The site on this fimbrial protein poses a problem of two chemistries. It is a long groove between β-strands, with backbone edges that need hydrogen-bond partners and a hydrophobic floor that needs cover from water. The starting design, a 63-residue minibinder, lays its second strand along the groove and rests a helix against the more polar rim.

Target sequence: MRFNKMSVALGLGLMMTASLANAVNSQGAGTVTIKGSIIDAPCSINPGSQDQTIDLGQVSKKQLAAGGKSTPVPFNIKLENCDFTAGKDVSVTFTGQASAAVPTLIGMTGTASGASIGLTDGSGQLIKLGQPSTMTLQNGSNTLSFSAYLQGDGASATITPGVFQSTVDFSLDYQ

Starting binder: SHKRYRLRNFQISFLAVVYDGDDDPGNHLTPEDRAELAAIRAETAARFAANRPKRRLEVTDDQ

A model of the two together, with the target as the first chain:
Amino acid sequence: MRFNKMSVALGLGLMMTASLANAVNSQGAGTVTIKGSIIDAPCSINPGSQDQTIDLGQVSKKQLAAGGKSTPVPFNIKLENCDFTAGKDVSVTFTGQASAAVPTLIGMTGTASGASIGLTDGSGQLIKLGQPSTMTLQNGSNTLSFSAYLQGDGASATITPGVFQSTVDFSLDYQ
Amino acid sequence: SHKRYRLRNFQISFLAVVYDGDDDPGNHLTPEDRAELAAIRAETAARFAANRPKRRLEVTDDQ
């Protein structure tokens, strides 16, 4: 019976619910396999890093004119309990709705328009949506540093004031 | 070489207000903007709760 998450969850008391959830994970039926072998991770993601809201603040449309950028706002992904047995490289990939005007940037929804969201790593290098950023970590705790900013879509874009919102997913790939 | 990794669907939400004018922005949020931002924050918090991993596995004192 393969309830490894559920054996931890059986330790969590998935008593009757596990029964209702059908504890047949042991036969590969409850195993999710993606080509490239997704099995386990050497680090835990700090809970505060798993889902974050980054407030970019109030940005003047003049600041975004002609592809201008707002002041970057930093955020982190904290990894804990890292125990590497082989390579210590991790790749972070951000995915989500790409900007129609600037496809490497994150697109937005809301009442405002004409801008996109850019992400940079700790060295200030642009992180292109969908492209992995690789970094070398250490055992124990690691902090992955990023920043986000608004950027106007360019000289021909009409910037409409309002509220912007967007959500991206991130994933970690250990090598 | 064979790689081992964990695929997780964790999220980062971005919020911003774009305003028109040269003035110090101050607090230019309309009641509608405040309500929309509050709704987004509430939805994000609910997503946190739904996606939160097991507490014992996440809360370790790794120095």
């Amino acid at each position: 019976m393969r309830f490894n998450k559920m054996s931890v969850a059986l330790g969590l008391g998935l008593m009757m619910t596990a029964s209702l959830a059908n504890a047949v994970n042991s036969q590969g039926a409850g195993t999710v396999t993606i080509k490239g072998s997704i099995i386990d991770a050497p680090c835990s993601i700090n809970p505060g890093s798993q889902d974050q809201t980054i407030d970019l603040g109030q940005v003047s449309k003049k600041q975004l004119a002609a592809g201008g950028k707002s002041t970057p706002v930093p955020f982190n992904i904290k990894l804990e309990n890292c125990d590497f047995t082989a390579g210590k490289d991790v790749s972070v990939t951000f995915t989500g709705q790409a900007s129609a005007a600037v496809p490497t940037l994150i697109g937005m929804t809301g009442t405002a328009s004409g801008a996109s969201i850019g992400l940079t790593d700790g060295s200030g290098q642009l992180i292109k949506l969908g492209q992995p950023s690789t970094m070398t970590l250490q055992n124990g705790s690691n902090t992955l540093s990023f920043s986000a900013y608004l950027q106007g879509d360019g000289a021909s874009a009409t910037i409409t004031p309002g509220v912007f919102q967007s959500t991206v997913d991130f994933s970690l790939d250990y090598q | 070489s064979h790689k081992r990794y964990r695929l997780r669907n964790f999220q980062i939400s971005f919020l911003a207000v774009v305003y028109d004018g040269d003035d110090d922005p101050g607090n230019h949020l309309t009641p509608e903007d405040r309500a929309e931002l509050a709704a987004i924050r509430a939805e994000t918090a609910a997503r946190f709760a739904a996606n939160r991993p097991k507490r014992r596995l996440e809360v370790t004192d790794d120095q």

Every structure and binding outcome here is a computed prediction, with no experimental measurement behind it. Each mutant is compared with the parent, meaning the best design up to that point.

R8→H binding outlook: predicted to be strongly positive. In the binder's first strand, the arginine only grazes target F170 and S171, whereas histidine settles against S171. Its neighbours engage too: binder Y5 and L7 gain backbone hydrogen bonds with target Y174 and L172, and binder R6 meets target D173. Binder Q11 and S13 give up hydrogen bonds to target D51 and T167. The shorter side chain plausibly lets the first strand pair with the target's C-terminal stretch. This mutant becomes the parent.

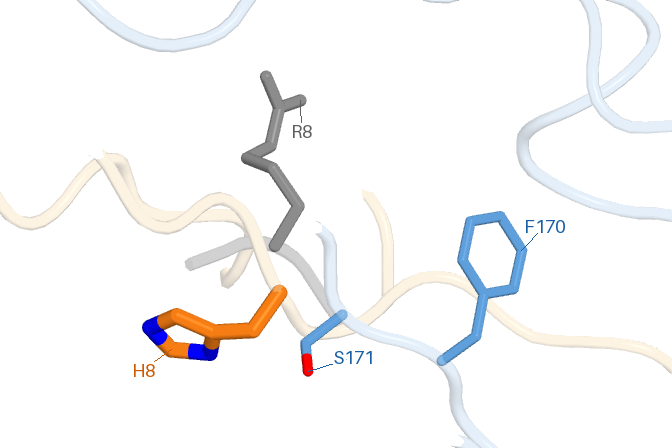
R8→H beside target F170 and S171, with the old side chain gray, the new one orange and target residues blue. Each close-up shows one of several predicted models, with close polar atoms joined by dashes; the text follows the consensus of the predictions, so the two can differ.

Here's what L15→Y does to this binder: it sharply lowers predicted affinity. The leucine, midway along the second strand, lies against target T53 and Q165 while its backbone pairs with target I54 and L56. With tyrosine, the binder cannot be placed reliably. The rigid, larger ring may not fit this stretch of the rim. The parent keeps L15.

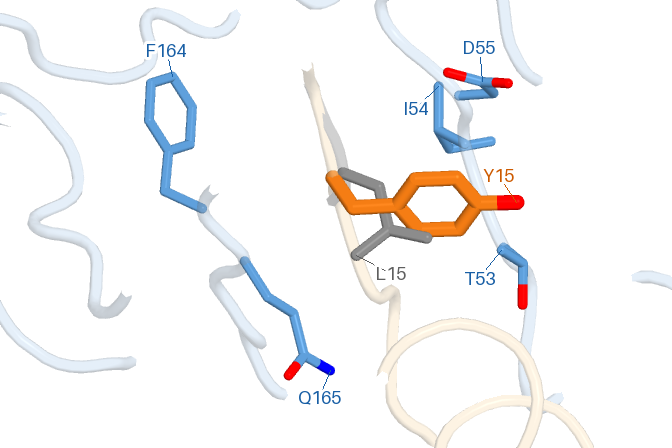
L15→Y among target T53, I54, D55, F164 and Q165.

Under H28→F and F48→D, modelled affinity for the target goes down steeply. Binder H28, in a loop, makes a backbone hydrogen bond to target Q58, and binder F48, in the helix, covers target D51 and Q52. The mutant has no dependable bound structure. Aspartate would remove that cover and bring like charge near target D51, a plausible penalty, but neither substitution is tested alone. Both are dropped.

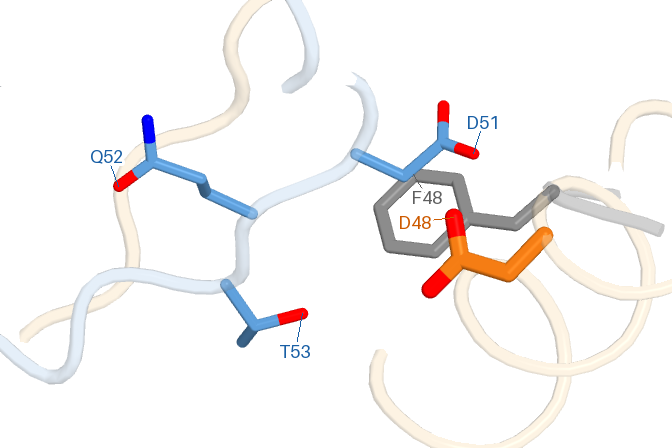
F48→D laid onto the parent's pose, near target D51, Q52 and T53.

The computed binding outlook for N27→T is strongly negative. This loop asparagine hydrogen-bonds to target Q58, while threonine finds no lasting partner. Binder H28 also loses its bond to Q58, and binder H8 and R55 release target S171 and Q50. Gains elsewhere, including a salt bridge from binder D22 to target K62, do not compensate. The asparagine's amide may hold the loop in a way the shorter, branched threonine cannot. N27 stays.

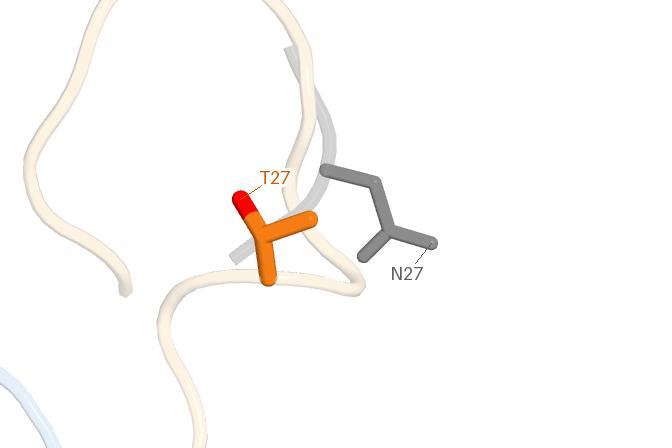
N27→T, with the parent laid onto the mutant's pose and no target residue near enough to draw.

Here's what Y19→V and F48→H do together: they greatly lower expected affinity. At the end of the second strand, valine preserves the tyrosine's backbone bonds to target V59 and K61 but no longer packs against V59. In the helix, histidine hydrogen-bonds to the backbone of target D51 and leaves target Q52. Farther away, binder R6 and L7 lose contacts with the target's C-terminal stretch. Reduced nonpolar cover at either substituted position could be responsible, and the parent stands.

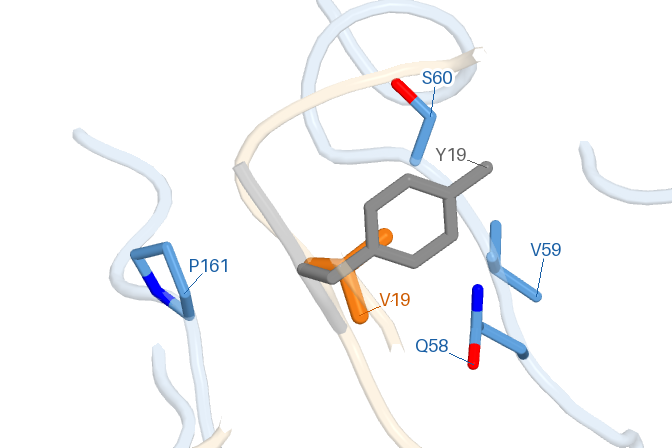
Y19→V beside target Q58, V59, S60 and P161.

Under S13→A and R56→H, predicted affinity goes up. Alanine keeps the second strand paired with target Q52 and I54, trading the serine's hydrogen bond to the backbone of target S166 for contact with target T53. In the third strand, histidine rests on target K35, where arginine only brushed target I34. Binder L7 also reaches target I38 and A41, although binder H8 leaves target S171. Removing a hydroxyl from the interface or a positive charge from beside a lysine could each help, so the credit cannot be divided. Both substitutions pass into the new parent.

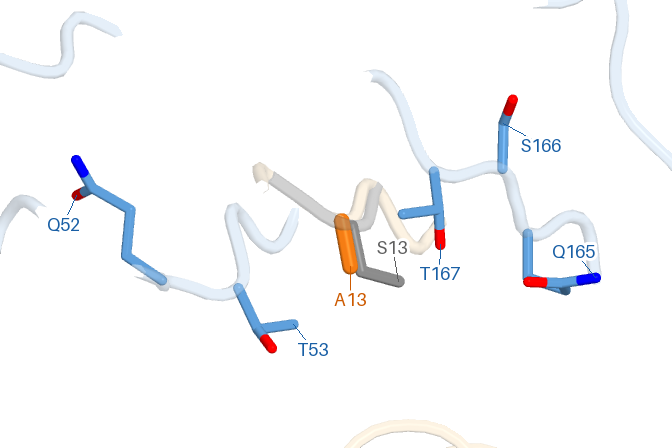
S13→A among target Q52, T53, Q165, S166 and T167.

For L15→R with V17→N, the modelled binding outlook is strongly negative. Both second-strand positions keep their backbone pairing, and asparagine touches target Q58 as valine did. Arginine forms a salt bridge with target D55 but abandons the leucine's contacts with target T53 and Q165, and binder Q11 unpairs from target Q50 and Q52. Taken with the tyrosine result, this suggests that leucine's fit matters more than a new charge pair, though the asparagine may share the cost. Neither is kept.

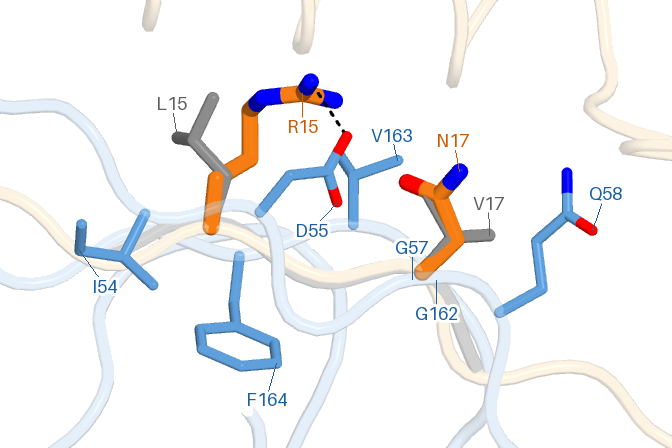
L15→R and V17→N with target I54, D55, G57, Q58, G162, V163 and F164.

Here's what K3→T and I12→L do to the parent: they lower computed affinity. In the first strand, lysine has no stable contact and threonine only skims target Y174. In the groove, leucine retains the isoleucine's contacts with target Q52, F75 and F170 and adds target I54, F94 and V168, while binder L57 loses its packing against target G36. The contacts do not readily explain the decline, though isoleucine's greater preference for β-strands may contribute. The pair is set aside.

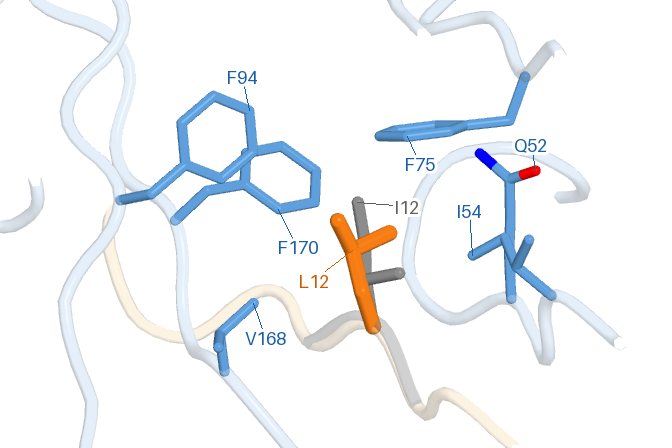
I12→L surrounded by target Q52, I54, F75, F94, V168 and F170.

Under N27→G, affinity is expected to go down. Glycine still reaches target Q58 through its backbone, but the side-chain hydrogen bond is gone, and binder V18 and D33 lose touch with target A112 and V163. Threonine and glycine both remove the amide, which supports the idea that it steadies this loop. The parent is unchanged.

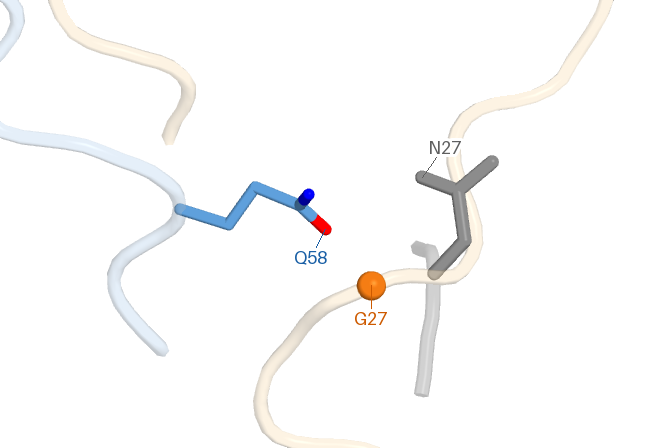
N27→G next to target Q58.

K3→L with A16→E has a strongly negative predicted binding outlook, and no trustworthy complex emerges. In the parent, K3 makes no steady contact, whereas A16 points into the groove at target L150 and F164. Burying a carboxylate among those nonpolar side chains is the likelier cause, although the pairing leaves that unproven. Both substitutions are discarded.

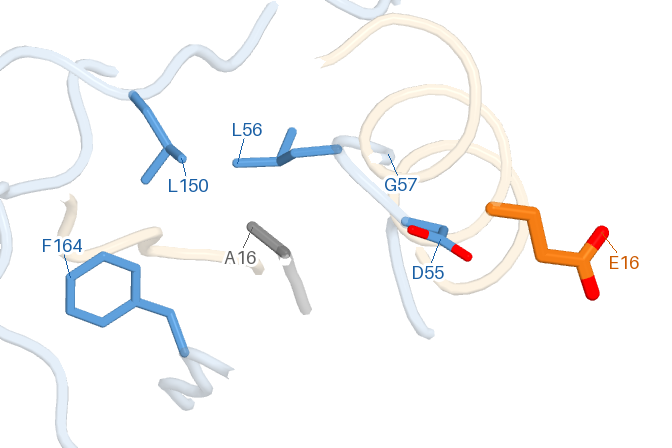
A16→E laid onto the parent's pose, with target D55, L56, G57, L150 and F164.

Here's what V18→R and D61→I do: they cut modelled affinity severely, leaving the bound position uncertain. Binder V18 normally occupies a largely nonpolar pocket formed by target K61, L64, A112, P161 and F164, and binder D61 pairs the third strand with the backbone of target V32. Arginine would bring length and charge into that pocket, which may be enough to dislodge the strand, but the isoleucine's share is unknown. Neither carries forward.

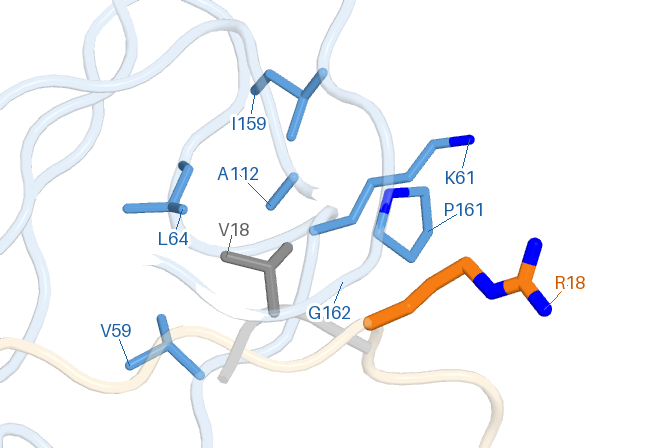
V18→R laid onto the parent's pose, among target V59, K61, L64, A112, I159, P161 and G162.

Under R4→L and F14→G, computed affinity falls a long way. The parent's R4 forms a salt bridge with target D173, and its F14 sits among target I54, I117, A148 and V168. The mutant yields no reliable arrangement to inspect. Leucine cannot make the charge pair, and glycine would both empty a hydrophobic pocket and loosen the strand, so either could hurt. The parent retains R4 and F14.

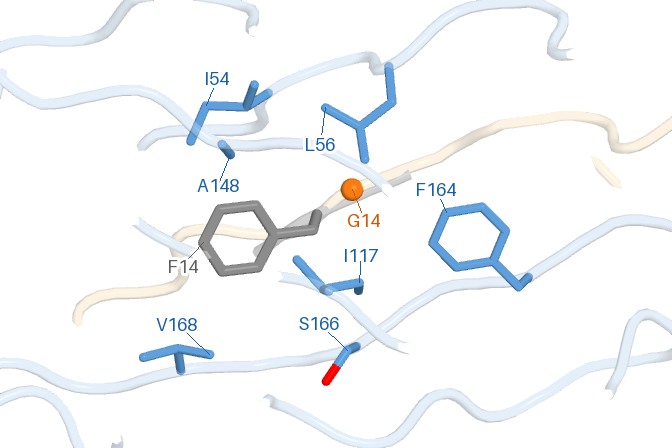
F14→G with target I54, L56, I117, A148, F164, S166 and V168.

V17→F binding outlook: predicted to be about neutral. Phenylalanine keeps the valine's backbone bonds to target G57 and V59 and its contact with target Q58, then extends to target G162 and V163. Meanwhile, binder D33 leaves V163, and binder Q11 loses its pairing with target Q50 and Q52. This position appears to face outward, with room for a ring but no net reward. V17 remains.

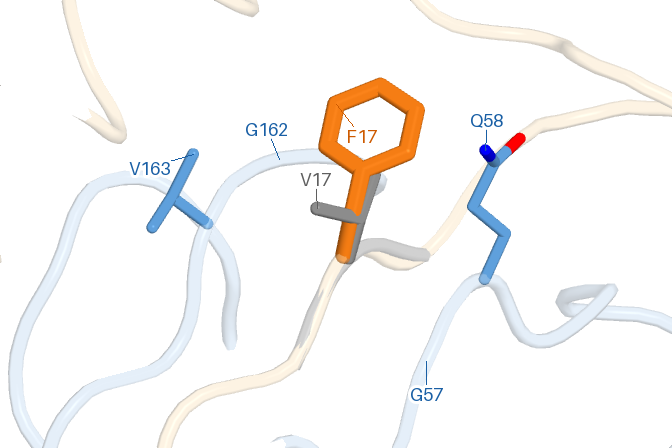
V17→F beside target G57, Q58, G162 and V163.

Here's what A16→L and R55→L do to this binder: they lower predicted affinity by a wide margin. Leucine at 16 adds target L56 to the alanine's contacts with target L150 and F164. In the loop before the third strand, binder R55 hydrogen-bonds to target Q50 and forms a salt bridge with target D51, while its replacement merely grazes target S37 and Q50. Binder A13, R47 and H56 also shed contacts. Lost polar bonds, crowding in the groove or both could account for the result. The parent stands.

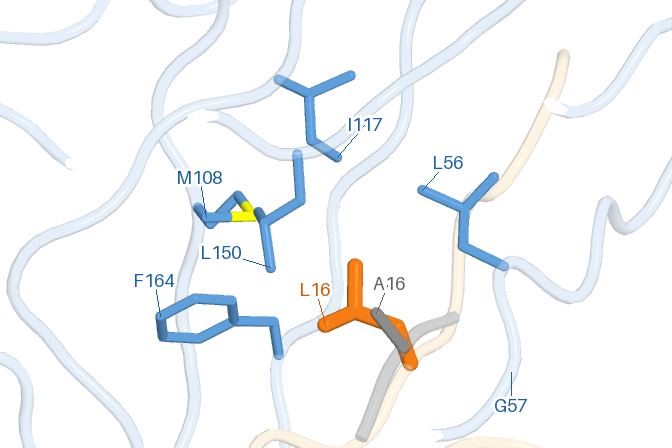
A16→L among target L56, G57, M108, I117, L150 and F164.

Under Q11→M, expected affinity holds roughly steady. Methionine lies against target T167 as glutamine did, but the hydrogen bond to target D169 and the backbone pairing with target Q50 and Q52 disappear. Those bonds seem dispensable here, perhaps because the rest of the second strand is well anchored. With no clear gain, the parent keeps Q11.

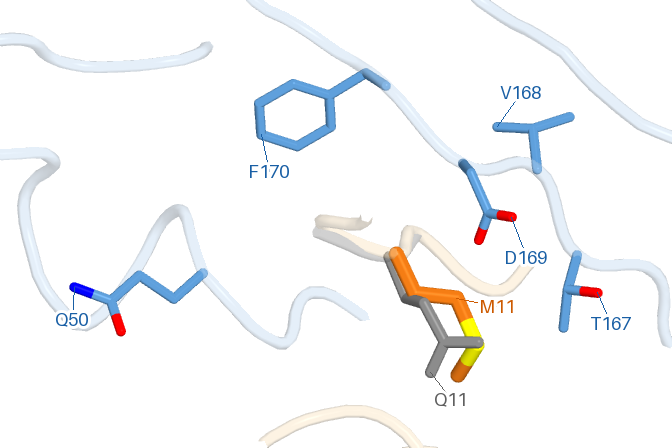
Q11→M near target Q50, T167, V168, D169 and F170.

The modelled binding outlook for Y5→V with V18→F is strongly negative. In the first strand, valine keeps the backbone bond to target Y174 but loses the tyrosine's packing against target P42 and Y174. Phenylalanine at 18 reaches target M108, A115 and L150 while leaving target K61 and F164, and binder A16 loses contact with L150. One ring may be missed and the other too bulky, but their effects are not separated. Both substitutions are dropped.

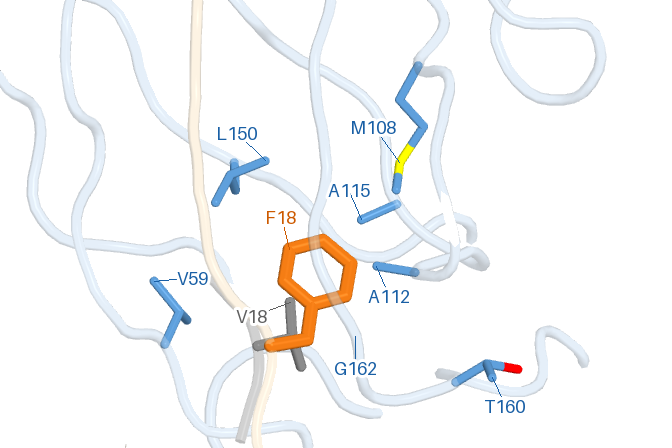
V18→F among target V59, M108, A112, A115, L150, T160 and G162.

Here's what T60→E does: it lowers predicted affinity. This third-strand threonine hydrogen-bonds to target T33, whereas glutamate makes no persistent contact, and nothing else shifts. A short, strand-favoring side chain with a hydroxyl probably suits the neighbouring target threonine better than a long, flexible acid. T60 stays.

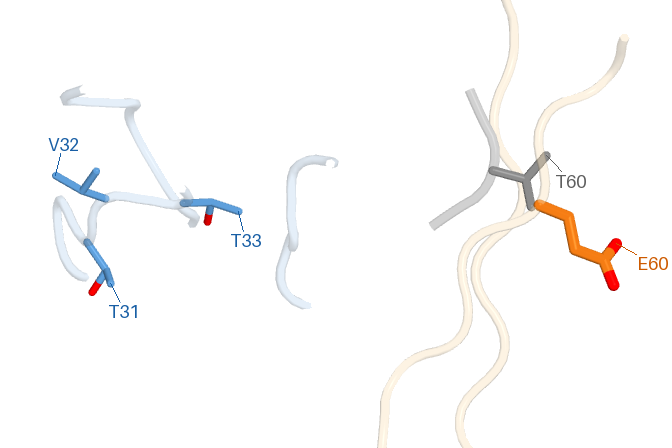
T60→E beside target T31, V32 and T33.

The best design overall carries R8→H, S13→A and R56→H. It is predicted to bind far better than the starting design, and its interface is modelled with confidence.

Final binder: SHKRYRLHNFQIAFLAVVYDGDDDPGNHLTPEDRAELAAIRAETAARFAANRPKRHLEVTDDQ

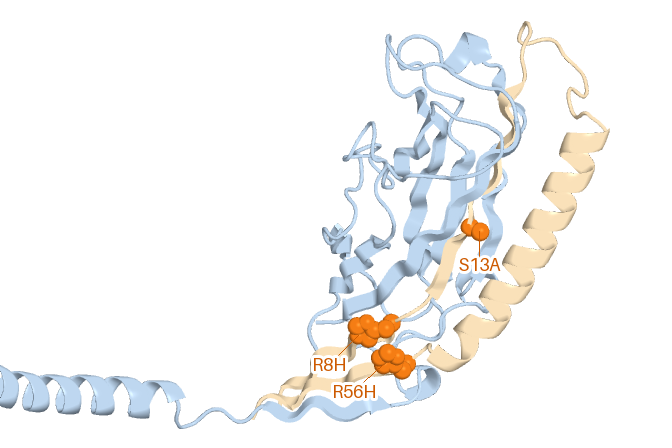
The whole final complex, with the target pale blue, the binder pale orange and side chains that differ from the start as orange spheres.

For this target, the predictions favor a central strand paired with both edges of the groove and flanked by strands that extend the backbone bonding. Binder F10, I12, F14, A16 and V18 cover the hydrophobic floor, with rings at 10 and 14, branched side chains at 12 and 18, and a small one at 16. Leucine is preferred at binder position 15, while 11 tolerates methionine and 17 phenylalanine. Histidine at 8 brings the clearest gain, apparently by engaging the first strand, and alanine at 13 with histidine at 56 helps as a pair.

Along the rim, the predictions favor short polar partners, with binder N27 facing target Q58 and binder T60 facing target T33. On the less direct evidence of paired substitutions, they also favor keeping the binder's rings at 5, 19 and 48 and its arginines at 4 and 55, and avoiding charge or extra bulk at 16 and 18 or an empty pocket at 14. A side chain that touches more of the groove does not necessarily improve predicted binding.